# An antibody meets a PadR regulator

The surface we are looking at is made of helices, a short stretch of strand and the loops nearby, with hydrophobic side chains set among acidic and basic ones. It belongs to a PadR family transcriptional regulator from *Aliidiomarina*, and our binder is an antibody Fv. Every structure and every shift in binding here is computed, not measured.

The target: MARNESEQIYKGLLDTLVLNVLLAEPNYGFGIKETLREQLGDDADVVKEATLYPLLHRLERKELVLSYRQPGDRGTPRKYYKITQSGHQYLKQQIEAWRQVSALLDRTIFKKD

The starting antibody: VH: EVQLVESGGGLVQPGGSLRLSCAASGFTFRDYDIHWVRQAPGKGLEWVGWISTSLGRTDYADSVKGRFTISADTSKNTAYLQMNSLRAEDTAVYYCARGKGYFDYWGQGTLVTVSS VL: DIQMTQSPSSLSASVGDRVTITCRASQDISLFLAWYQQKPGKAPKLLIYSADFLQSGVPSRFSGSGSGTDFTLTISSLQPEDFATYYCQQGLQRPYTFGQGTKVEIK

The two are predicted to dock like this:
């Protein structure tokens, strides 16, 4: 499947996007996937189960999130994730880094007047 | 522009019923949960309940459970609060709000007065 | 249910003062705490989400801090337009609950 280069850029910030979803509330894997796909639009194929679940496991190993089980929205038991204090601090650092990249792009590549 | 507009408030006798509407615009309705929050005159904020617009799941505060029902019509981008068996303590301004865990946009509110 | 207790219930301060409002949760709510401002006759307005993230369009004189059970909203230099009632709200679990509010009055 031919995809534009925007999908590769989104993959480069996916850990930040996942932590941002979990900043709002705890959520389970499917809920995180659906929230991200809605934020990225219909063409955002970067958020697949094959990509997302390994990322969640890495975030948990880094202690940026933690998991627990509770009933989901329809009562089905689900593995939920919530952001930790370390994840919160990491997310703040990542947001600042992306703001600096954006400012750089504005003054170089985007050719503002 | 994100907007939430409540309507349907008014004066009603104890034991009566009233249906509130929350018309949404400026965002993809089924992407967000809708909450009802009320504020009695001169008092604080009390969460009433919510609906997952994508899944249709609802939950309610104990103070209204069994008397209030939240629904949504995604084709009209509208959520509803059906209030039955109304009591004087249900007198409040009723807000609808969107969000997950916190409420980033609120409507202007609609006043419900329950008085004999 | 998670109870949220604000302190103080009201305060009076002068323009330029540093104002601090506290919020205590009856159990650990991690980072899932929001702050709202409400002016008379208006809907609440989100100021701070997730304990210390500033909502877009909110002046930088507002800041939040805390985790677990103890949280603080700070206004670094009170302005005349900051006359309002402030509420904290936990977002960890339903039913979502609010503090009783803190009325800030300008001297």
């Amino acid at each position: 499947m031919a995809r534009n280069e925007s999908e590769q850029i989104y993959k480069g910030l996916l850990d930040t996007l996942v932590l941002n979803v979990l900043l709002a509330e705890p959520n389970y894997g499917f809920g995180i996937k659906e929230t991200l796909r809605e934020q990225l639009g219909d063409d955002a194929d970067v958020v697949k189960e094959a990509t997302l679940y390994p990322l969640l496991h890495r975030l948990e190993r880094k202690e940026l999130v933690l998991s627990y089980r509770q009933p989901g929205d329809r009562g089905t038991p689900r593995k939920y994730y919530k952001i930790t204090q370390s994840g919160h601090q990491y997310l703040k650092q990542q947001i600042e880094a992306w703001r600096q990249v954006s400012a750089l792009l504005d003054r170089t590549i985007f050719k503002k007047d | 522009e994100v907007q939430l507009v409540e309507s349907g408030g008014g004066l009603v006798q104890p034991g009566g019923s009233l249906r509130l509407s929350c018309a949404a615009s400026g965002f993809t309705f089924r992407d967000y949960d809708i909450h009802w929050v009320r504020q009695a005159p001169g008092k604080g904020l009390e969460w009433v309940g919510w609906i997952s617009t994508s899944l249709g799941r609802t939950d309610y505060a104990d103070s209204v459970k069994g008397r209030f029902t939240i629904s949504a019509d995604t084709s009209k981008n509208t959520a509803y609060l059906q209030m039955n068996s109304l009591r004087a303590e249900d007198t409040a301004v009723y807000y609808c709000a969107r969000g997950k865990g916190y409420f980033d946009y609120w409507g202007q509110g609609t006043l419900v007065t329950v008085s004999s | 249910d998670i109870q949220m207790t604000q302190s103080p219930s009201s305060l009076s301060a002068s323009v330029g003062d540093r104002v601090t409002i506290t919020c205590r949760a009856s159990q650990d709510i991690s980072l899932f705490l929001a702050w709202y401002q409400q002016k008379p006759g208006k809907a609440p307005k989100l100021l701070i989400y997730s304990a210390d993230f500033l909502q877009s369009g909110v002046p930088s004189r507002f800041s939040g801090s805390g985790s677990g059970t103890d949280f603080t909203l700070t206004i670094s230099s009170l302005q005349p337009e900051d006359f309002a009632t402030y509420y904290c709200q936990q977002g960890l679990q339903r039913p979502y609950t609010f503090g009783q509010g803190t009325k800030v009055e300008i001297k």

Antibody residues carry a VH or VL label and are numbered sequentially along each chain. Unlabelled residues belong to the target.

## The VH loops and their VL neighbours

We begin with VH Gly101Val, in CDR-H3, which ranks far lower than the start. The glycine only brushes target Ala24 and Glu25, and with valine the model cannot place the antibody reliably. Perhaps the loop needs glycine's small size or backbone freedom.

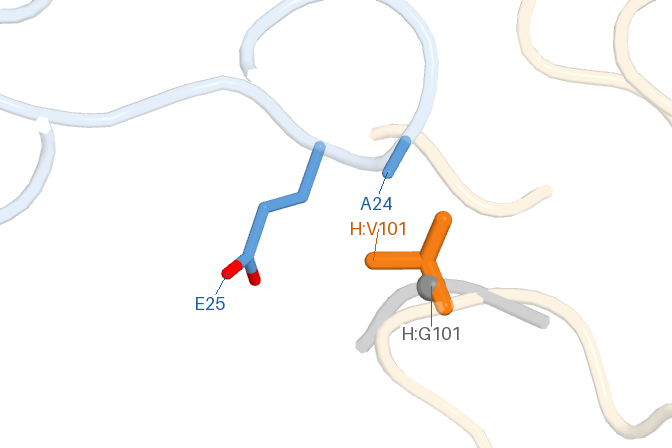
VH Gly101Val beside Ala24 and Glu25, with the old residue gray, the new one orange and the target's residues blue. Dashes in these pictures mark polar contacts in a single prediction; the description keeps to bonds found in a majority of the models.

VH Leu55Glu, in CDR-H2, ranks about level with the start. Leucine rests against target Asp73, whereas glutamate grazes Tyr28 and Phe30, and elsewhere VL Ser50 gains a backbone hydrogen bond to His88. The exchange seems to balance out, and we keep leucine.

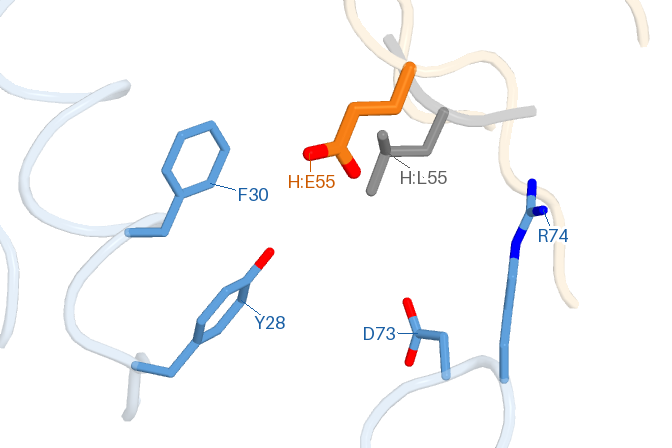
VH Leu55Glu with target Tyr28, Phe30, Asp73 and Arg74.

Pairing VH Arg57Lys with VL Ser30Leu brings a large predicted loss. The CDR-H2 arginine forms a salt bridge with Asp73, while the CDR-L1 serine hardly reaches Ile83. Lysine keeps the charge but lacks arginine's broad hydrogen-bonding tip, and leucine adds bulk. Either could explain why no dependable complex emerges.

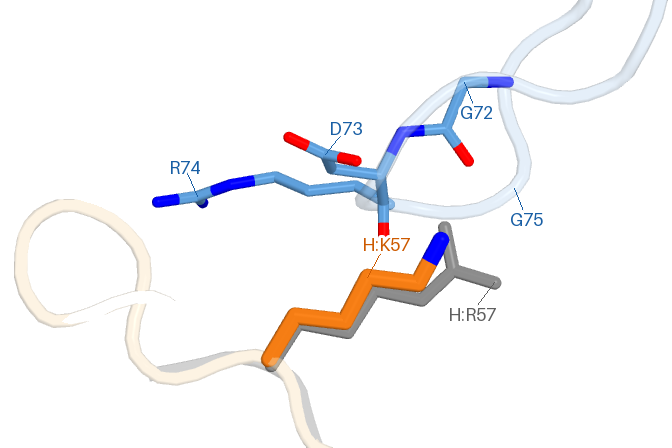
VH Arg57Lys laid onto the earlier pose, near target Asp73 and Arg74.

With VH Arg57Pro and VL Phe53Ser, the antibody is far less likely to bind, by the model. Proline cannot bridge to Asp73. Serine removes a CDR-L2 ring that lies across Leu23, His88, Leu91, Lys92 and Ile95, a largely hydrophobic patch. The new pose is uncertain, and we cannot divide the blame.

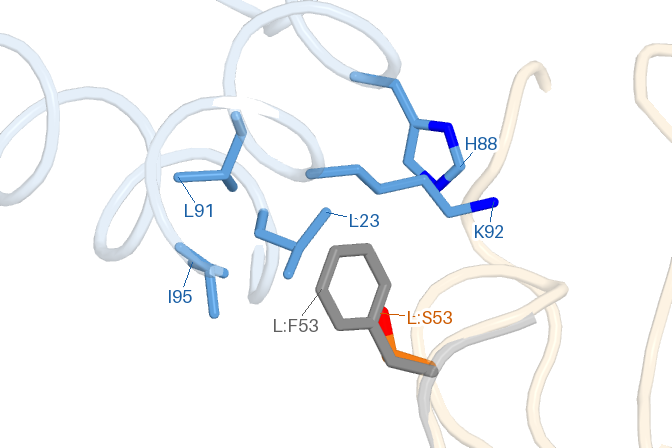
VL Phe53Ser laid onto the earlier pose, with target Leu23, His88, Leu91, Lys92 and Ile95.

Next come VL Leu31Arg and VL Tyr96Arg, which together rank far below the start. The CDR-L1 leucine leans on His88, and the CDR-L3 tyrosine just skims Glu25. Two long, charged side chains arrive at once, and without a reliable structure we cannot say what either does.

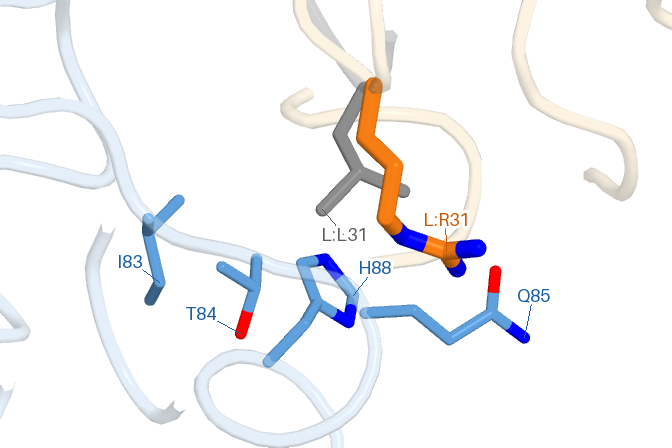
VL Leu31Arg with target Ile83, Gln85 and His88.

Back in CDR-H3, VH Lys100Arg alone gives a large predicted loss. Lysine lies against Glu25, while the arginine design finds no convincing placement. Both are positive, so the difference presumably lies in shape.

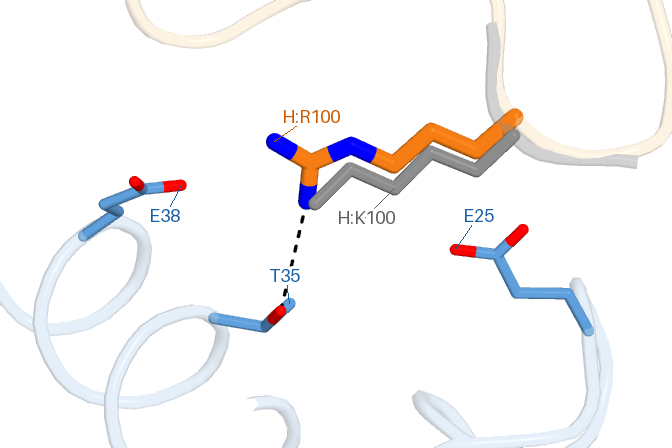
VH Lys100Arg with target Glu25, Thr35 and Glu38.

## The helix bearing His88 and Lys92

The start is still the best design so far. Adding VH Asp31Asn and VL Asp52Gly makes it rank lower. The first change removes a CDR-H1 negative charge close to Glu38. The second removes a CDR-L2 carboxylate that hydrogen-bonds to His88 and forms a salt bridge with Lys92. Losing those bonds may outweigh any relief from repulsion, though the resulting pose is too uncertain to tell.

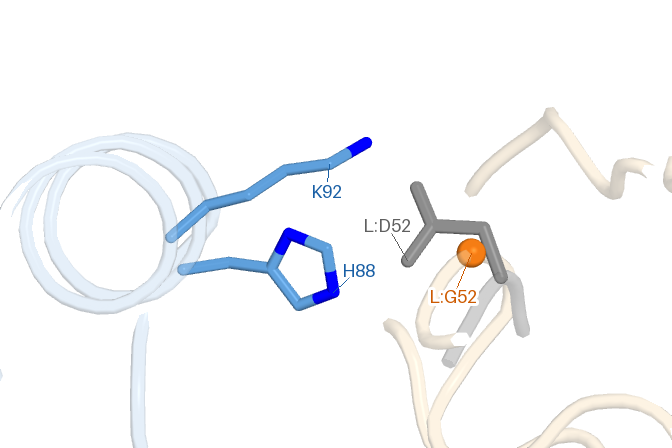
VL Asp52Gly with target His88 and Lys92.

On its own, VL Asp52Thr ranks far lower than the start. Threonine can hydrogen-bond, but it has no charge to offer Lys92, and the model settles on no clear complex.

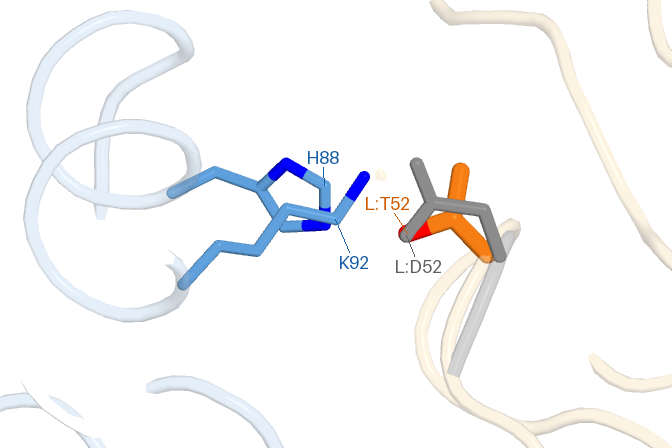
VL Asp52Thr laid onto the earlier pose, beside target His88 and Lys92.

VL Asp52Glu produces a large predicted loss as well, again without a trustworthy pose. This time the charge survives, one methylene farther out. I infer that His88 and Lys92 need the carboxylate at aspartate's reach.

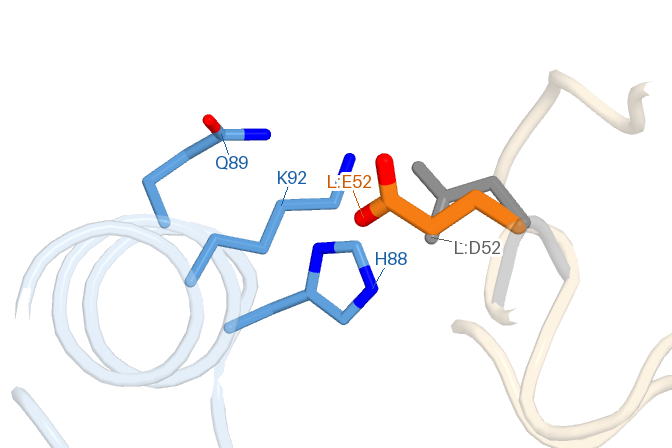
VL Asp52Glu laid onto the earlier pose, with target His88, Gln89 and Lys92.

Now take VL Leu31Asn with VL Phe53Trp: by the model, this design is far less likely to bind. Both original side chains touch His88, and neither replacement can be located with confidence. Asparagine makes a nonpolar contact polar, and tryptophan may be too large for the patch around Leu23 and Ile95. Either could be responsible.

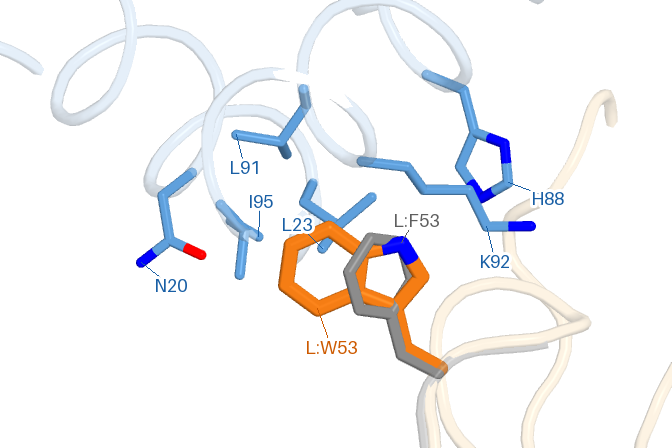
VL Phe53Trp laid onto the earlier pose, among target Leu23, His88, Leu91, Lys92 and Ile95.

The single change VL Leu31Trp ranks lower than the start. Leucine's fit against His88 gives way to an ill-defined complex, possibly because the indole needs more room. We keep the leucine.

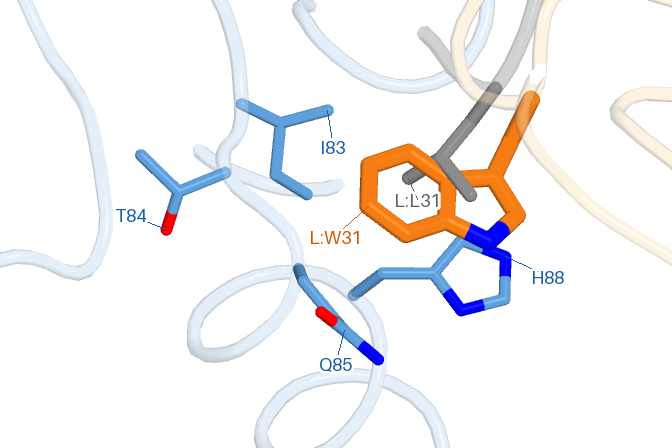
VL Leu31Trp with target Ile83, Thr84, Gln85 and His88.

## Around Glu38, Glu25 and Phe30

In CDR-H1, VH Asp31Pro ranks far higher than the start and becomes the best design so far. Aspartate holds a negative charge against Glu38, whereas proline makes that contact uncharged. Elsewhere, VH Leu55 now meets Phe30, and VL Ser50 gains a backbone hydrogen bond to His88. Relief of repulsion is a plausible reason, and proline may also steady the loop. Asparagine removes the same charge, you may recall, but that design also lacks VL Asp52.

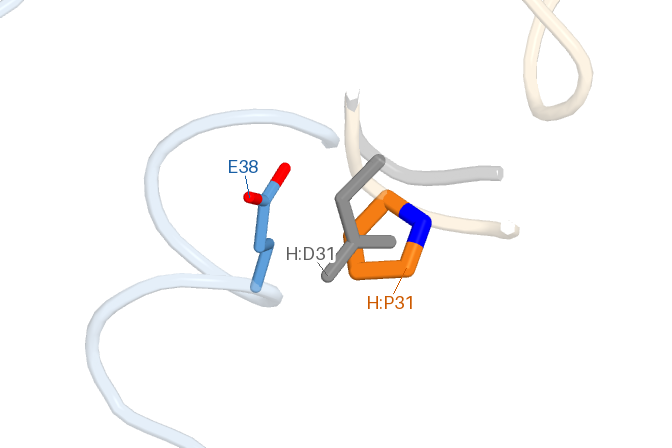
VH Asp31Pro beside target Glu38.

Keeping the proline, we add VH Phe29Arg and VL Tyr96Arg and get a further predicted gain. The CDR-H1 phenylalanine has no consistent target contact, but its replacement reaches Glu38 and Gly41. The tyrosine, which by now hydrogen-bonds to Glu25, gives way to a salt bridge with it. VL Phe32 also picks up Leu23 and Ile83, while VH Pro31 eases away from Glu38.

Both arginines face acidic residues, which makes chemical sense, but neither earns the credit alone. Remember that VL Tyr96Arg also appears in a large predicted loss, alongside VL Leu31Arg. We carry both new changes forward in the best design so far.

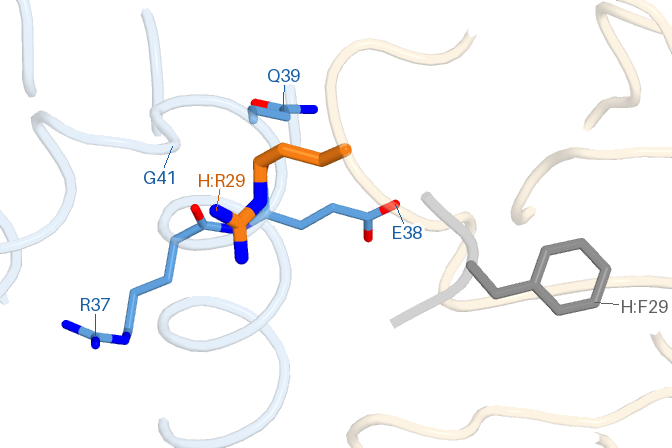
VH Phe29Arg near target Glu38 and Gly41, with the old binder laid onto the new pose.

From there, VH Leu55Ile with VL Ser30Asn ranks lower. Isoleucine sits against Phe30 as leucine does, and asparagine brushes Lys82 as well as the Ile83 that serine grazes. These contacts do not explain the predicted loss, and neither change stays.

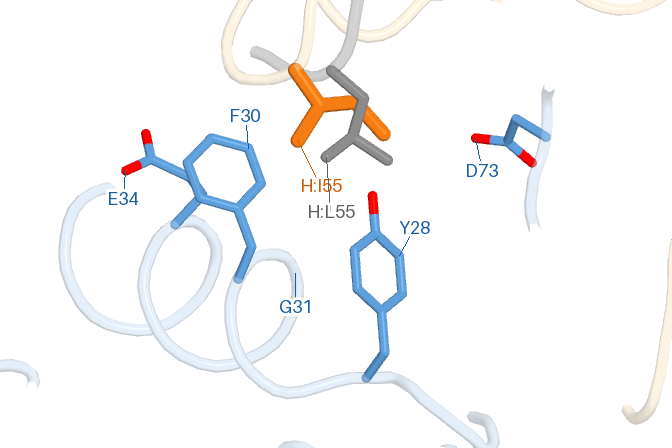
VH Leu55Ile with target Tyr28, Phe30, Glu34 and Asp73.

## Aromatic rings around Leu23 to Pro26

VL Phe32Leu and VL Tyr49Asp together rank far below the best design so far. The CDR-L1 phenylalanine covers Leu23 through Pro26 plus Lys82 and Ile83, and the framework tyrosine presses on Leu23. Without these rings, no reliable pose remains. Leucine may cover too little, or aspartate may be unwelcome beside a hydrophobic side chain.

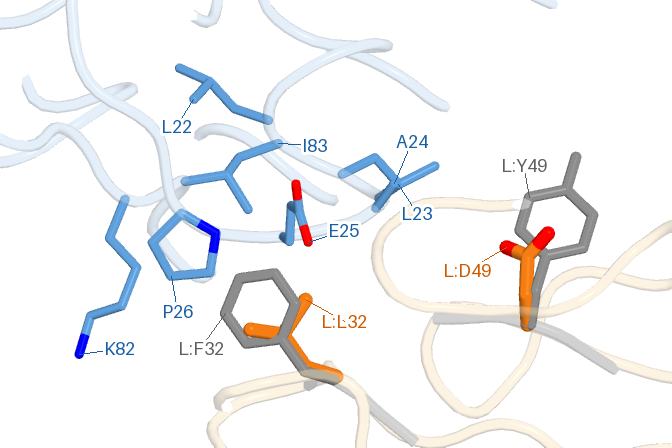
VL Phe32Leu and VL Tyr49Asp laid onto the earlier pose, with target Leu22 through Pro26, Lys82 and Ile83.

VH Tyr32Arg with VH Tyr102Phe leaves the ranking essentially unchanged. In CDR-H1, arginine keeps tyrosine's contact with Glu38 and adds a backbone hydrogen bond to it. In CDR-H3, either ring rests on Ala24, suggesting that this contact does not need the hydroxyl. Meanwhile VL Phe32 loses its packing against Leu23. We carry neither change forward.

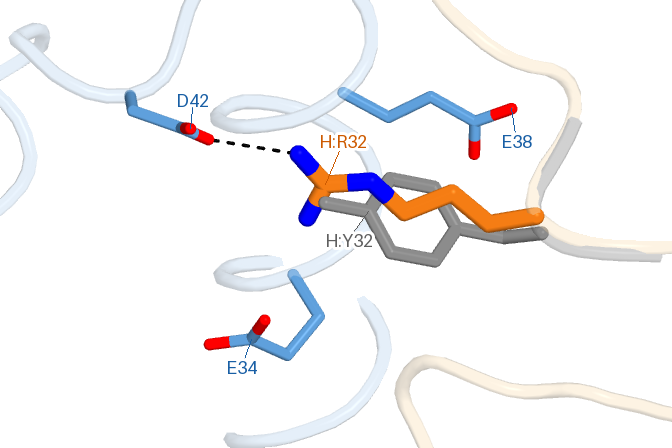
VH Tyr32Arg with target Glu34, Glu38 and Asp42.

With VH Pro31Ser and VL Phe32Tyr, the antibody is about as likely to bind, by the model, as the best design so far. Serine lies against Glu38, which proline now only skims. Tyrosine keeps most of phenylalanine's packing and hydrogen-bonds to the backbones of Leu22 and Ile83. The pair brings no net predicted gain despite these bonds, and is not kept.

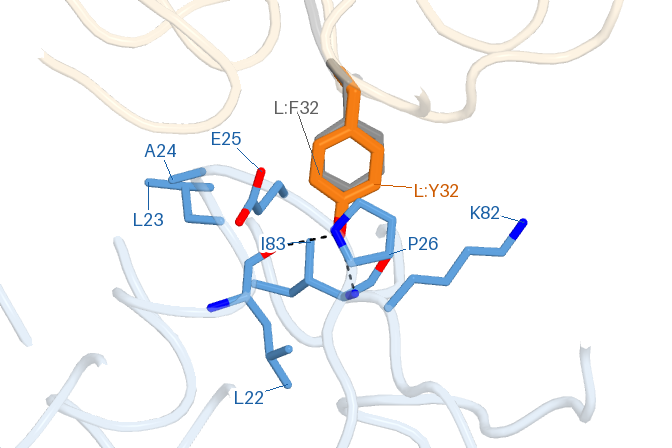
VL Phe32Tyr with target Leu22 through Pro26, Lys82 and Ile83.

## The whole interface

The best design overall carries VH Phe29Arg, VH Asp31Pro and VL Tyr96Arg. It ranks far higher than the start, and its interface is predicted with confidence.

Its sequence: VH: EVQLVESGGGLVQPGGSLRLSCAASGFTRRPYDIHWVRQAPGKGLEWVGWISTSLGRTDYADSVKGRFTISADTSKNTAYLQMNSLRAEDTAVYYCARGKGYFDYWGQGTLVTVSS VL: DIQMTQSPSSLSASVGDRVTITCRASQDISLFLAWYQQKPGKAPKLLIYSADFLQSGVPSRFSGSGSGTDFTLTISSLQPEDFATYYCQQGLQRPRTFGQGTKVEIK

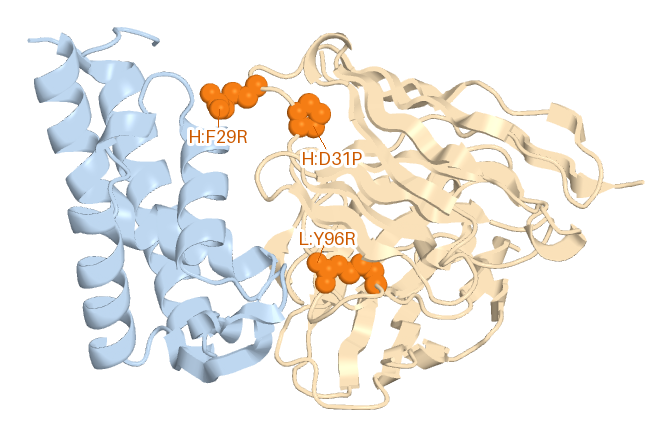
The whole final complex, with the target pale blue, the binder pale orange and the side chains that differ from the start as orange spheres.

So what does this target want? The predictions favor aromatic cover around Leu23: phenylalanine or tyrosine at VL position 32, VL Tyr49 alongside, and VL Phe53 reaching across to His88 and Ile95, although the evidence for each ring comes from paired changes. At His88 and Lys92, they favor the modest bulk of VL Leu31 and the short carboxylate of VL Asp52.

Toward the target's acids, they favor positive or neutral partners. That means VH Arg57 at Asp73, VH Lys100 and VL Arg96 at Glu25, and VH Arg29 at Glu38, with an uncharged residue such as proline at VH position 31.

They argue against an acid facing Glu38, and against extra bulk at VH Gly101 or VL Leu31. They also caution against assuming that a similar residue will do: at VH Lys100 and VL Asp52, keeping the charge while altering the shape brings a large predicted loss.